How does a binder grip a surface that mixes greasy side chains, polar groups and exposed backbone? The site on this thioesterase family protein from Nocardiaceae poses that problem across a helix, a loop and a strand. Burying nonpolar surface is generally rewarding, but polar groups that lose their water need new partners.

The target sequence: MTERKTFTCTLEVRWADSDRLGHVNNTKFVEYMQEARIKFLQSGPFARGAVVVRKMDVEFLRPLKDDSGPITVAISVLHVGNSSYTLRHVITDVQGHPCGSGDAVLVGFDPRTETARPLSAEERAVLEEYVAAPVA

The starting nanobody: EVQLLESGGGLVQPGGSLRLSCAASGRTRSFHLMAWFRQAPGKERELVSEITEDGIANYADSVKGRFTISRDNSKNTLYLQMNSLKPEDTAVYYCNAIYLSGDLLMFYWGQGTLVTVSS

In silico complex, binder last:
Amino acid sequence: MTERKTFTCTLEVRWADSDRLGHVNNTKFVEYMQEARIKFLQSGPFARGAVVVRKMDVEFLRPLKDDSGPITVAISVLHVGNSSYTLRHVITDVQGHPCGSGDAVLVGFDPRTETARPLSAEERAVLEEYVAAPVA
Amino acid sequence: EVQLLESGGGLVQPGGSLRLSCAASGRTRSFHLMAWFRQAPGKERELVSEITEDGIANYADSVKGRFTISRDNSKNTLYLQMNSLKPEDTAVYYCNAIYLSGDLLMFYWGQGTLVTVSS
């Protein structure tokens, strides 16, 4: 059986994230995905780096409300290129229902030249753990 | 080029105190998030504490009430006051900084400073 390694973290749905009817604006899904992405990048032994989000495809599957939390955001790596990689984010409510999915293409960035850079060996090693998880 | 340099580690007896510092050098703007992580021998690296640009701090349960994180944005410096130290606090402590600007994410790690708590 083949499984992809997945990073997970838990986030609260903050009162300020919802409107008067208790609904969370869809733009907050992207914000939750960013919060989780930062935690993912902190979890590996990255030496240093800069990345930009070049593209993001987001699906809104189920509404989030002020009582949907704590939510779980799961991150997996779909692809690792020379200068880029794709992260899949899945938001799940406290009941276990998938509520949103987002695929983000991140590109290594050199802030000195403001251009793309190849991924470092350290970045690649961490990302490949999340692609090459053991197949059972 | 931005560099994070930790200092203040050392050998201390149980119940003692240490103050860690992390100075950022280079062309740096204020960081959106700064954090202390630690890694004990044979263990995974873990978050100790983090603090936002606005000064909102979070702590791992194992250090709440004993450790205090702070930052001085004018000096681009992060601190960790560690009181009531225990042998289980023995680890290499790493400074981490996150900078966000639009779709740009920059992350930085220091080389670490060793804290040993033993009699």

Residues are numbered sequentially along each chain, not by an antibody scheme. All structures and outcomes here come from computation, not measurement. Each variant is built on and compared with the working design, the best so far, which is initially the starting nanobody.

Problem: What follows from L104->W and L105->I, neighboring mutations in the binder's CDR3 loop?

Solution: The variant ranks worse. W104 keeps leucine's contacts with target V52 and F109 and also reaches P111 and E114. I105 retains its backbone hydrogen bond and contact with target V51 but loses I38 and L41, while binder I98 also loses I38. The weaker hold on the helix may outweigh tryptophan's reach. Neither mutation is kept.

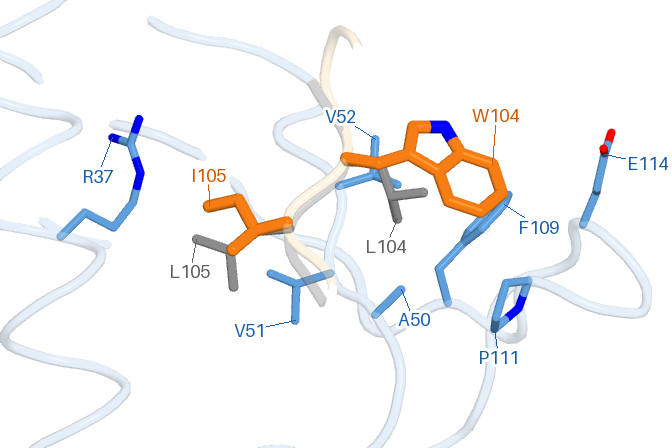
L104->W and L105->I near target V51, V52, F109 and P111, with old side chains gray, new ones orange and target residues blue. These views use one predicted model apiece and draw its polar contacts as dashes; the text follows the consensus of the predictions, so the two can differ.

Problem: How does the binder fare with L33->I in CDR1 and E50->S in CDR2?

Solution: The pair is predicted to weaken binding and is dropped. Either residue at binder position 33 only grazes target I38 and Q42. The clearer change is that short, neutral serine cannot replace binder E50's salt bridge to target K39, a plausible source of the loss.

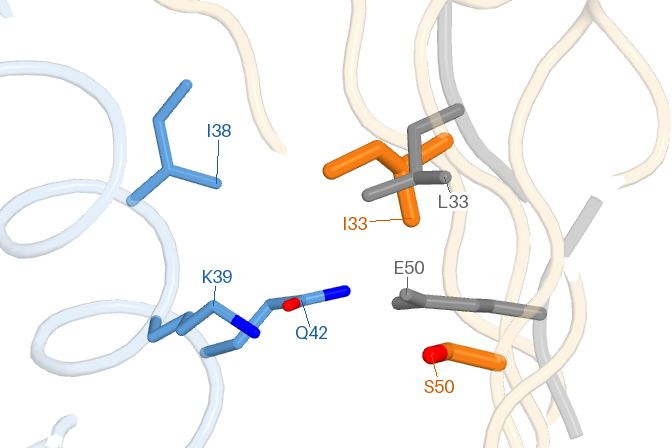
L33->I and E50->S with target I38, K39 and Q42.

Problem: What happens with L105->G and F107->D in CDR3?

Solution: The variant ranks far worse, and its placement on the target is uncertain. In the working design, binder L105 touches target I38, L41 and V51, while binder F107 lies against F46, R48 and G49. Their backbones bond to target V51 and G49, respectively. Removing one nonpolar side chain and replacing the other with a charge probably undermines this grip, so both originals stay.

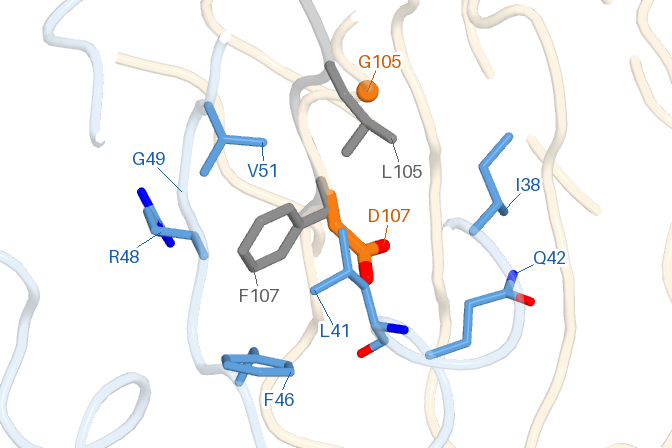
L105->G and F107->D, laid onto the earlier design's pose, with target I38, L41, F46 and V51.

Problem: Where do the CDR3 mutations L104->V and F107->N lead?

Solution: They are predicted to diminish binding greatly and are discarded. No reliable arrangement of the complex emerges, so new contacts cannot be read. Valine offers target V52 and F109 less surface than leucine, and asparagine replaces a nonpolar ring with an amide. Either change could contribute.

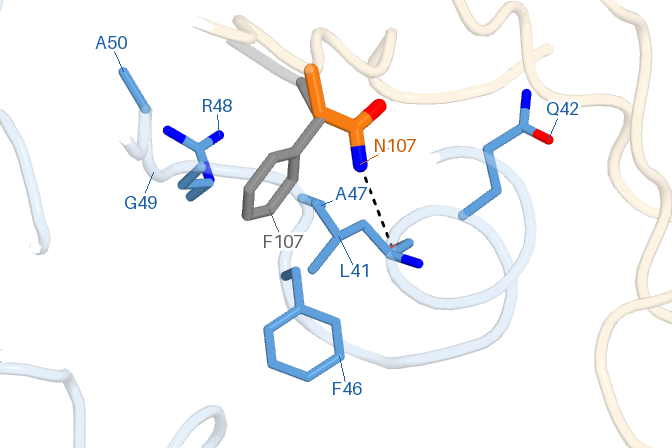
F107->N with target L41, Q42, F46 and G49.

Problem: What is the effect of I98->L and L105->F, both in CDR3?

Solution: This variant is predicted to bind more weakly. F105 preserves leucine's contacts and adds target Q34 and V53, while L98 keeps target I38 but loses Q42. Broader contact at one position evidently guarantees no overall gain, and the working design stands.

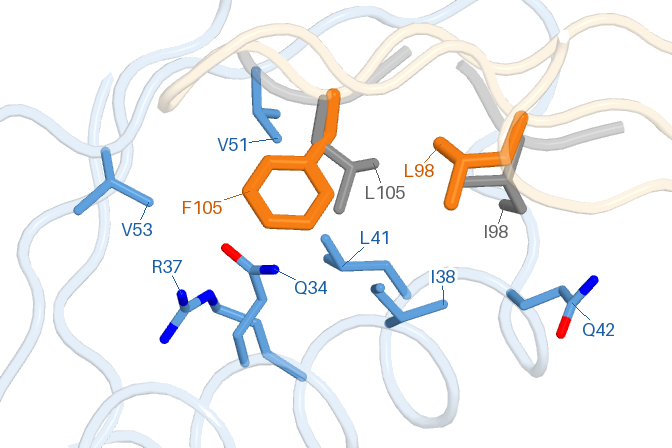
I98->L and L105->F with target Q34, I38, Q42 and V53.

Problem: What if L105->F comes with A35->S in CDR1?

Solution: The ranking is essentially unchanged, and neither mutation is adopted. Binder position 35 only brushes target Q42, before and after. F105 gains target Q34 but loses L41, and binder I98 loses I38. Phenylalanine seems tolerable here, which suggests that I98->L contributes to the previous result.

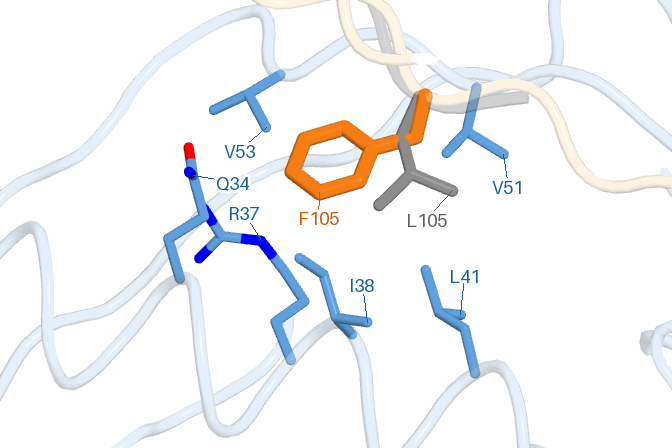
L105->F with target Q34, I38, L41 and V51.

Problem: How do L100->I and D103->S in CDR3 compare with the working design?

Solution: They are predicted to boost binding, and both are carried forward. S103 keeps aspartate's backbone hydrogen bond to target V53 and now also nestles against that residue. I100 only skims target Q34 and I38, whereas leucine rested firmly on I38. Elsewhere, binder F107 gains target I38 and binder W109 gains R48. A small, neutral residue may suit the nonpolar V53 better than a charge does, though the two mutations cannot be credited separately.

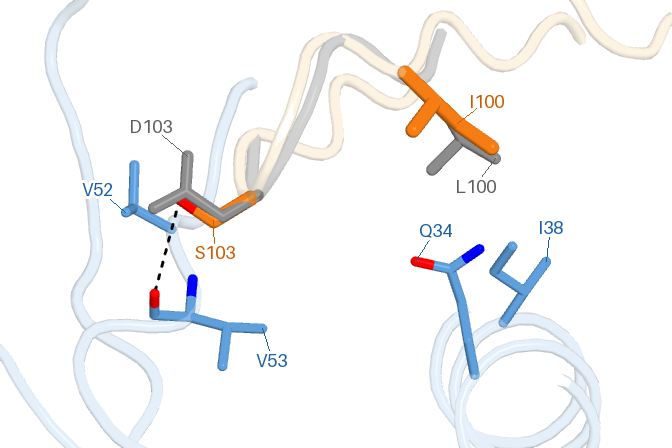
L100->I and D103->S with target Q34, I38, V52 and V53.

Problem: What comes of N96->T and M106->Y in CDR3?

Solution: The combination is computed to be strongly unfavorable and is set aside. T96 loses asparagine's hydrogen bond to target Q42, while Y106 touches target A50 as well as methionine's partner, P111. Binder F37 gains target S43, and binder E44 forms a salt bridge with target K5, but binder S103 and F107 lose their newly gained contacts with V53 and I38. The binder may be settling into a poorer fit.

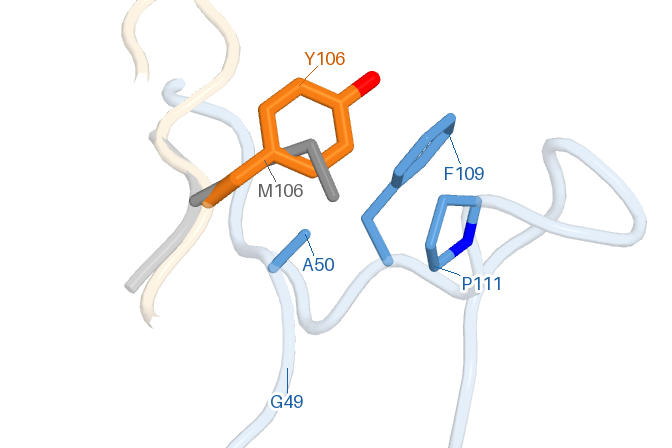
M106->Y with target G49, A50, F109 and P111.

Problem: What happens when N96->T is paired with F107->D?

Solution: The variant ranks far worse and is not kept. Both T96 and D107 hydrogen-bond to target Q42, and the backbone bond from position 107 to target G49 survives. However, the ring's contacts in the current working design, with target I38, L41, Q42 and A47, disappear, as does binder W109's bond to the A47 backbone. A polar bond apparently makes a poor substitute for nonpolar cover, although threonine may carry its own cost.

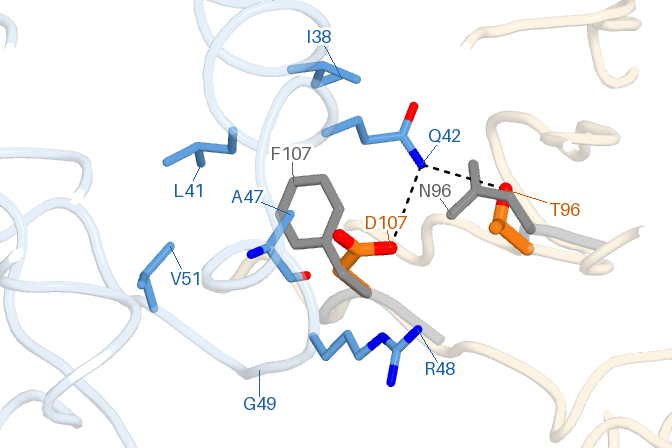
N96->T and F107->D with target I38, L41, Q42 and G49.

Problem: How does CDR3 respond to S103->F and L105->V?

Solution: The mutations are predicted to weaken binding, so both are dropped. Backbone bonds to target V53 and V51 persist, but F103 loses serine's close fit against V53, and V105 loses leucine's nonpolar contacts with I38 and V51. Binder F107 also loses target I38. Valine is probably too short, and the larger ring at 103 finds no new partner.

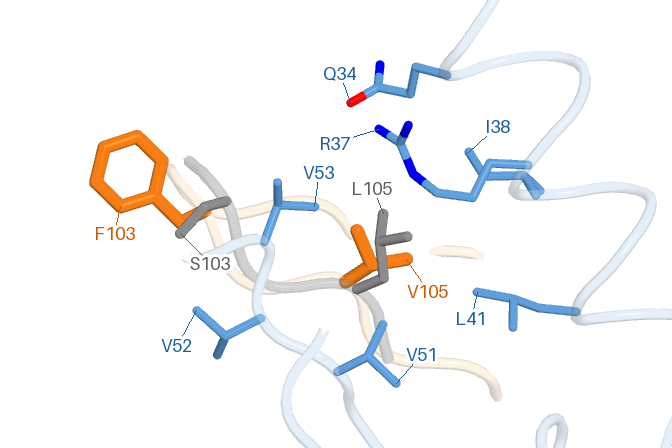
S103->F and L105->V with target I38, V51, V52 and V53.

Problem: What do L105->F and F107->I do together in CDR3?

Solution: The resulting nanobody is predicted to bind more weakly. F105 adds target Q34 and V53. I107 holds its backbone bond to target G49, but of the ring's partners it keeps only L41, and binder W109 loses its links to target A47 and R48. Isoleucine, branched close to the backbone, may fill this space poorly. The working design remains.

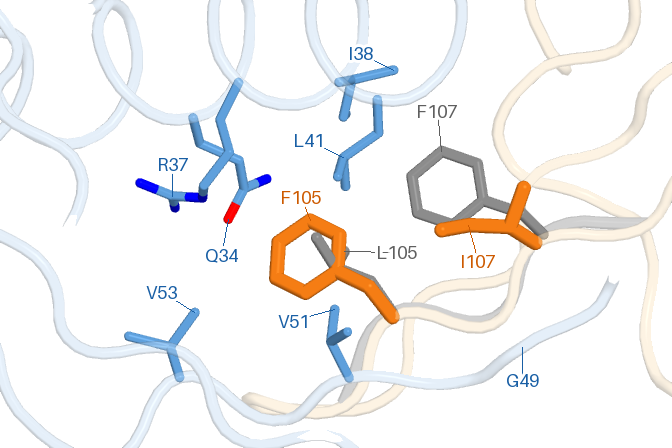
L105->F and F107->I with target Q34, I38, L41 and V53.

Problem: What about two leucines in CDR3, from I98->L and F107->L?

Solution: The pair ranks worse and is discarded. L98 trades target Q42 for I38. L107 keeps target L41 and the G49 backbone bond but gives up I38, Q42 and A47. Binder R45 gains a bond to the Q42 backbone, apparently too little compensation. Being nonpolar may not suffice at 107.

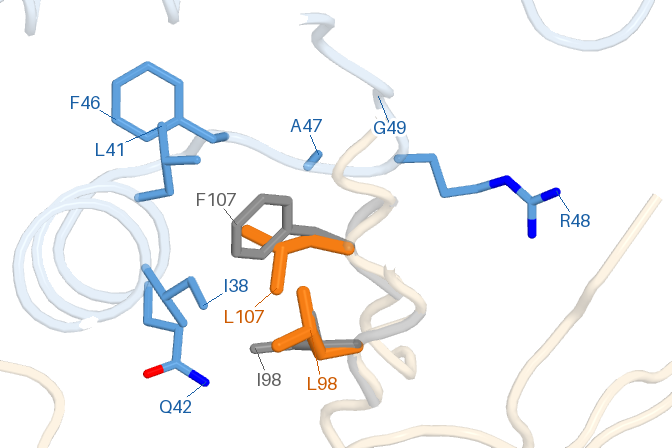
I98->L and F107->L with target I38, L41, Q42 and A47.

Problem: How does the design fare with H32->Y in CDR1 and F107->M in CDR3?

Solution: The pair is predicted to strengthen binding, and both mutations enter the working design. Y32 rests against target I38, where histidine had no lasting target contact. M107 loses target I38 and A47 but retains L41, Q42 and the G49 backbone bond. Binder L105 gains target L41, although binder I98 loses Q42 and binder W109 loses A47 and R48. Tyrosine may take over the covering of I38 while flexible methionine fits alongside, but neither is tested alone.

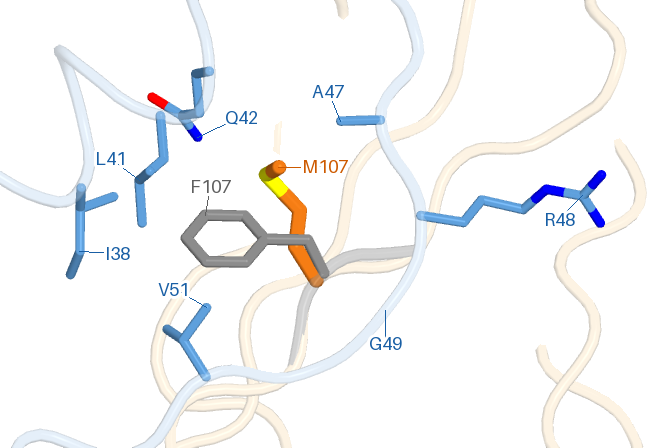
F107->M with target I38, L41, Q42 and G49.

Problem: What results from L33->V in CDR1 and I100->F in CDR3?

Solution: The mutations are predicted to diminish binding sharply and are not retained. V33 loses leucine's faint touch on target I38 and Q42, while F100 presses against target Q34 and I38, which isoleucine only skims. Binder I98 regains target Q42, but binder L105 loses I38. The ring may crowd out leucine, though the contacts do not fully explain so large a drop.

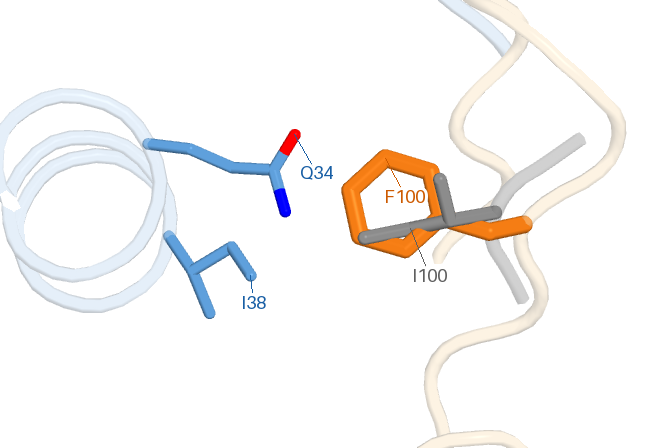
I100->F with target Q34 and I38.

Problem: How do two aromatic rings in CDR3, from S103->F and L105->F, perform?

Solution: They are computed to be unfavorable and are dropped. F105 reproduces leucine's contacts with target I38, L41 and V51. F103 keeps the backbone bond to target V53 but again loses the snug contact, making it the likelier source of the cost.

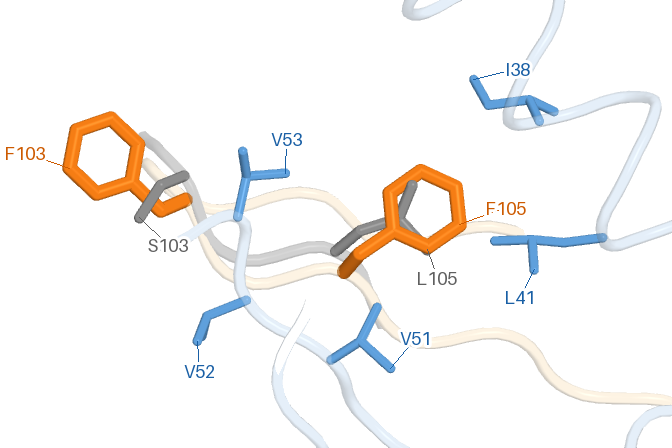
S103->F and L105->F with target I38, L41, V51 and V53.

Problem: What is the outcome of E50->Q in CDR2 with L105->V in CDR3?

Solution: The variant ranks worse and is not adopted. Glutamine resembles glutamate in shape but lacks its charge, and the salt bridge to target K39 fades to a glancing contact. V105 keeps only its backbone bond to target V51, and binder L104 loses target V52. Both mutations plausibly contribute.

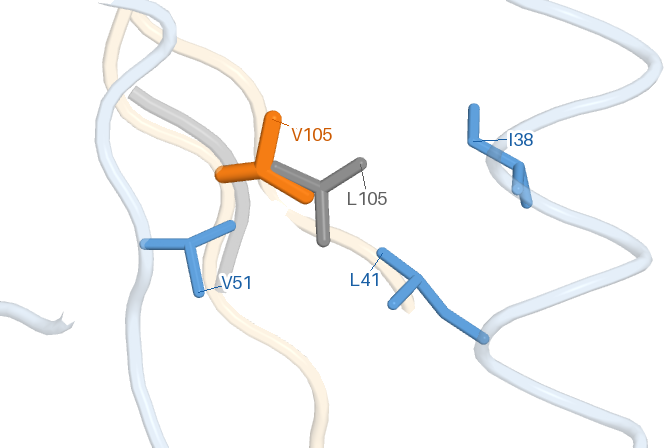
L105->V with target I38, L41 and V51.

The best design overall carries H32->Y, L100->I, D103->S and F107->M. It ranks far better than the starting nanobody, and its interface is predicted with confidence.

Its sequence: EVQLLESGGGLVQPGGSLRLSCAASGRTRSFYLMAWFRQAPGKERELVSEITEDGIANYADSVKGRFTISRDNSKNTLYLQMNSLKPEDTAVYYCNAIYISGSLLMMYWGQGTLVTVSS

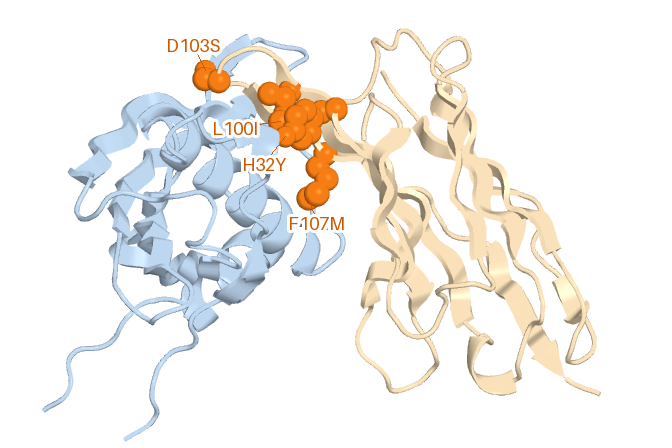
The whole final complex, with the target pale blue, the binder pale orange and side chains that differ from the start as orange spheres.

What does this target want from a binder? The predictions favor a CDR3 whose backbone at 103, 105 and 107 pairs with target V53, V51 and G49, supported by well-fitted side chains. They favor small, neutral serine at 103, leucine at 105, where phenylalanine can be tolerated, and methionine or phenylalanine at 107. Binder L104 and M106 supply nonpolar cover for target V52, F109, A50 and P111.

Along the target helix, the favored design sets binder Y32 and I98 against I38, surrounds Q42 with binder N96 and framework F37, R45 and W109, and meets K39 with negatively charged binder E50.

Because the mutations come in pairs, individual preferences remain inferences. The predictions argue against glycine, valine or isoleucine at binder position 105, aspartate, asparagine or branched aliphatic residues at 107, phenylalanine at 100 or 103, threonine at 96, leucine at 98, and removing the charge at 50.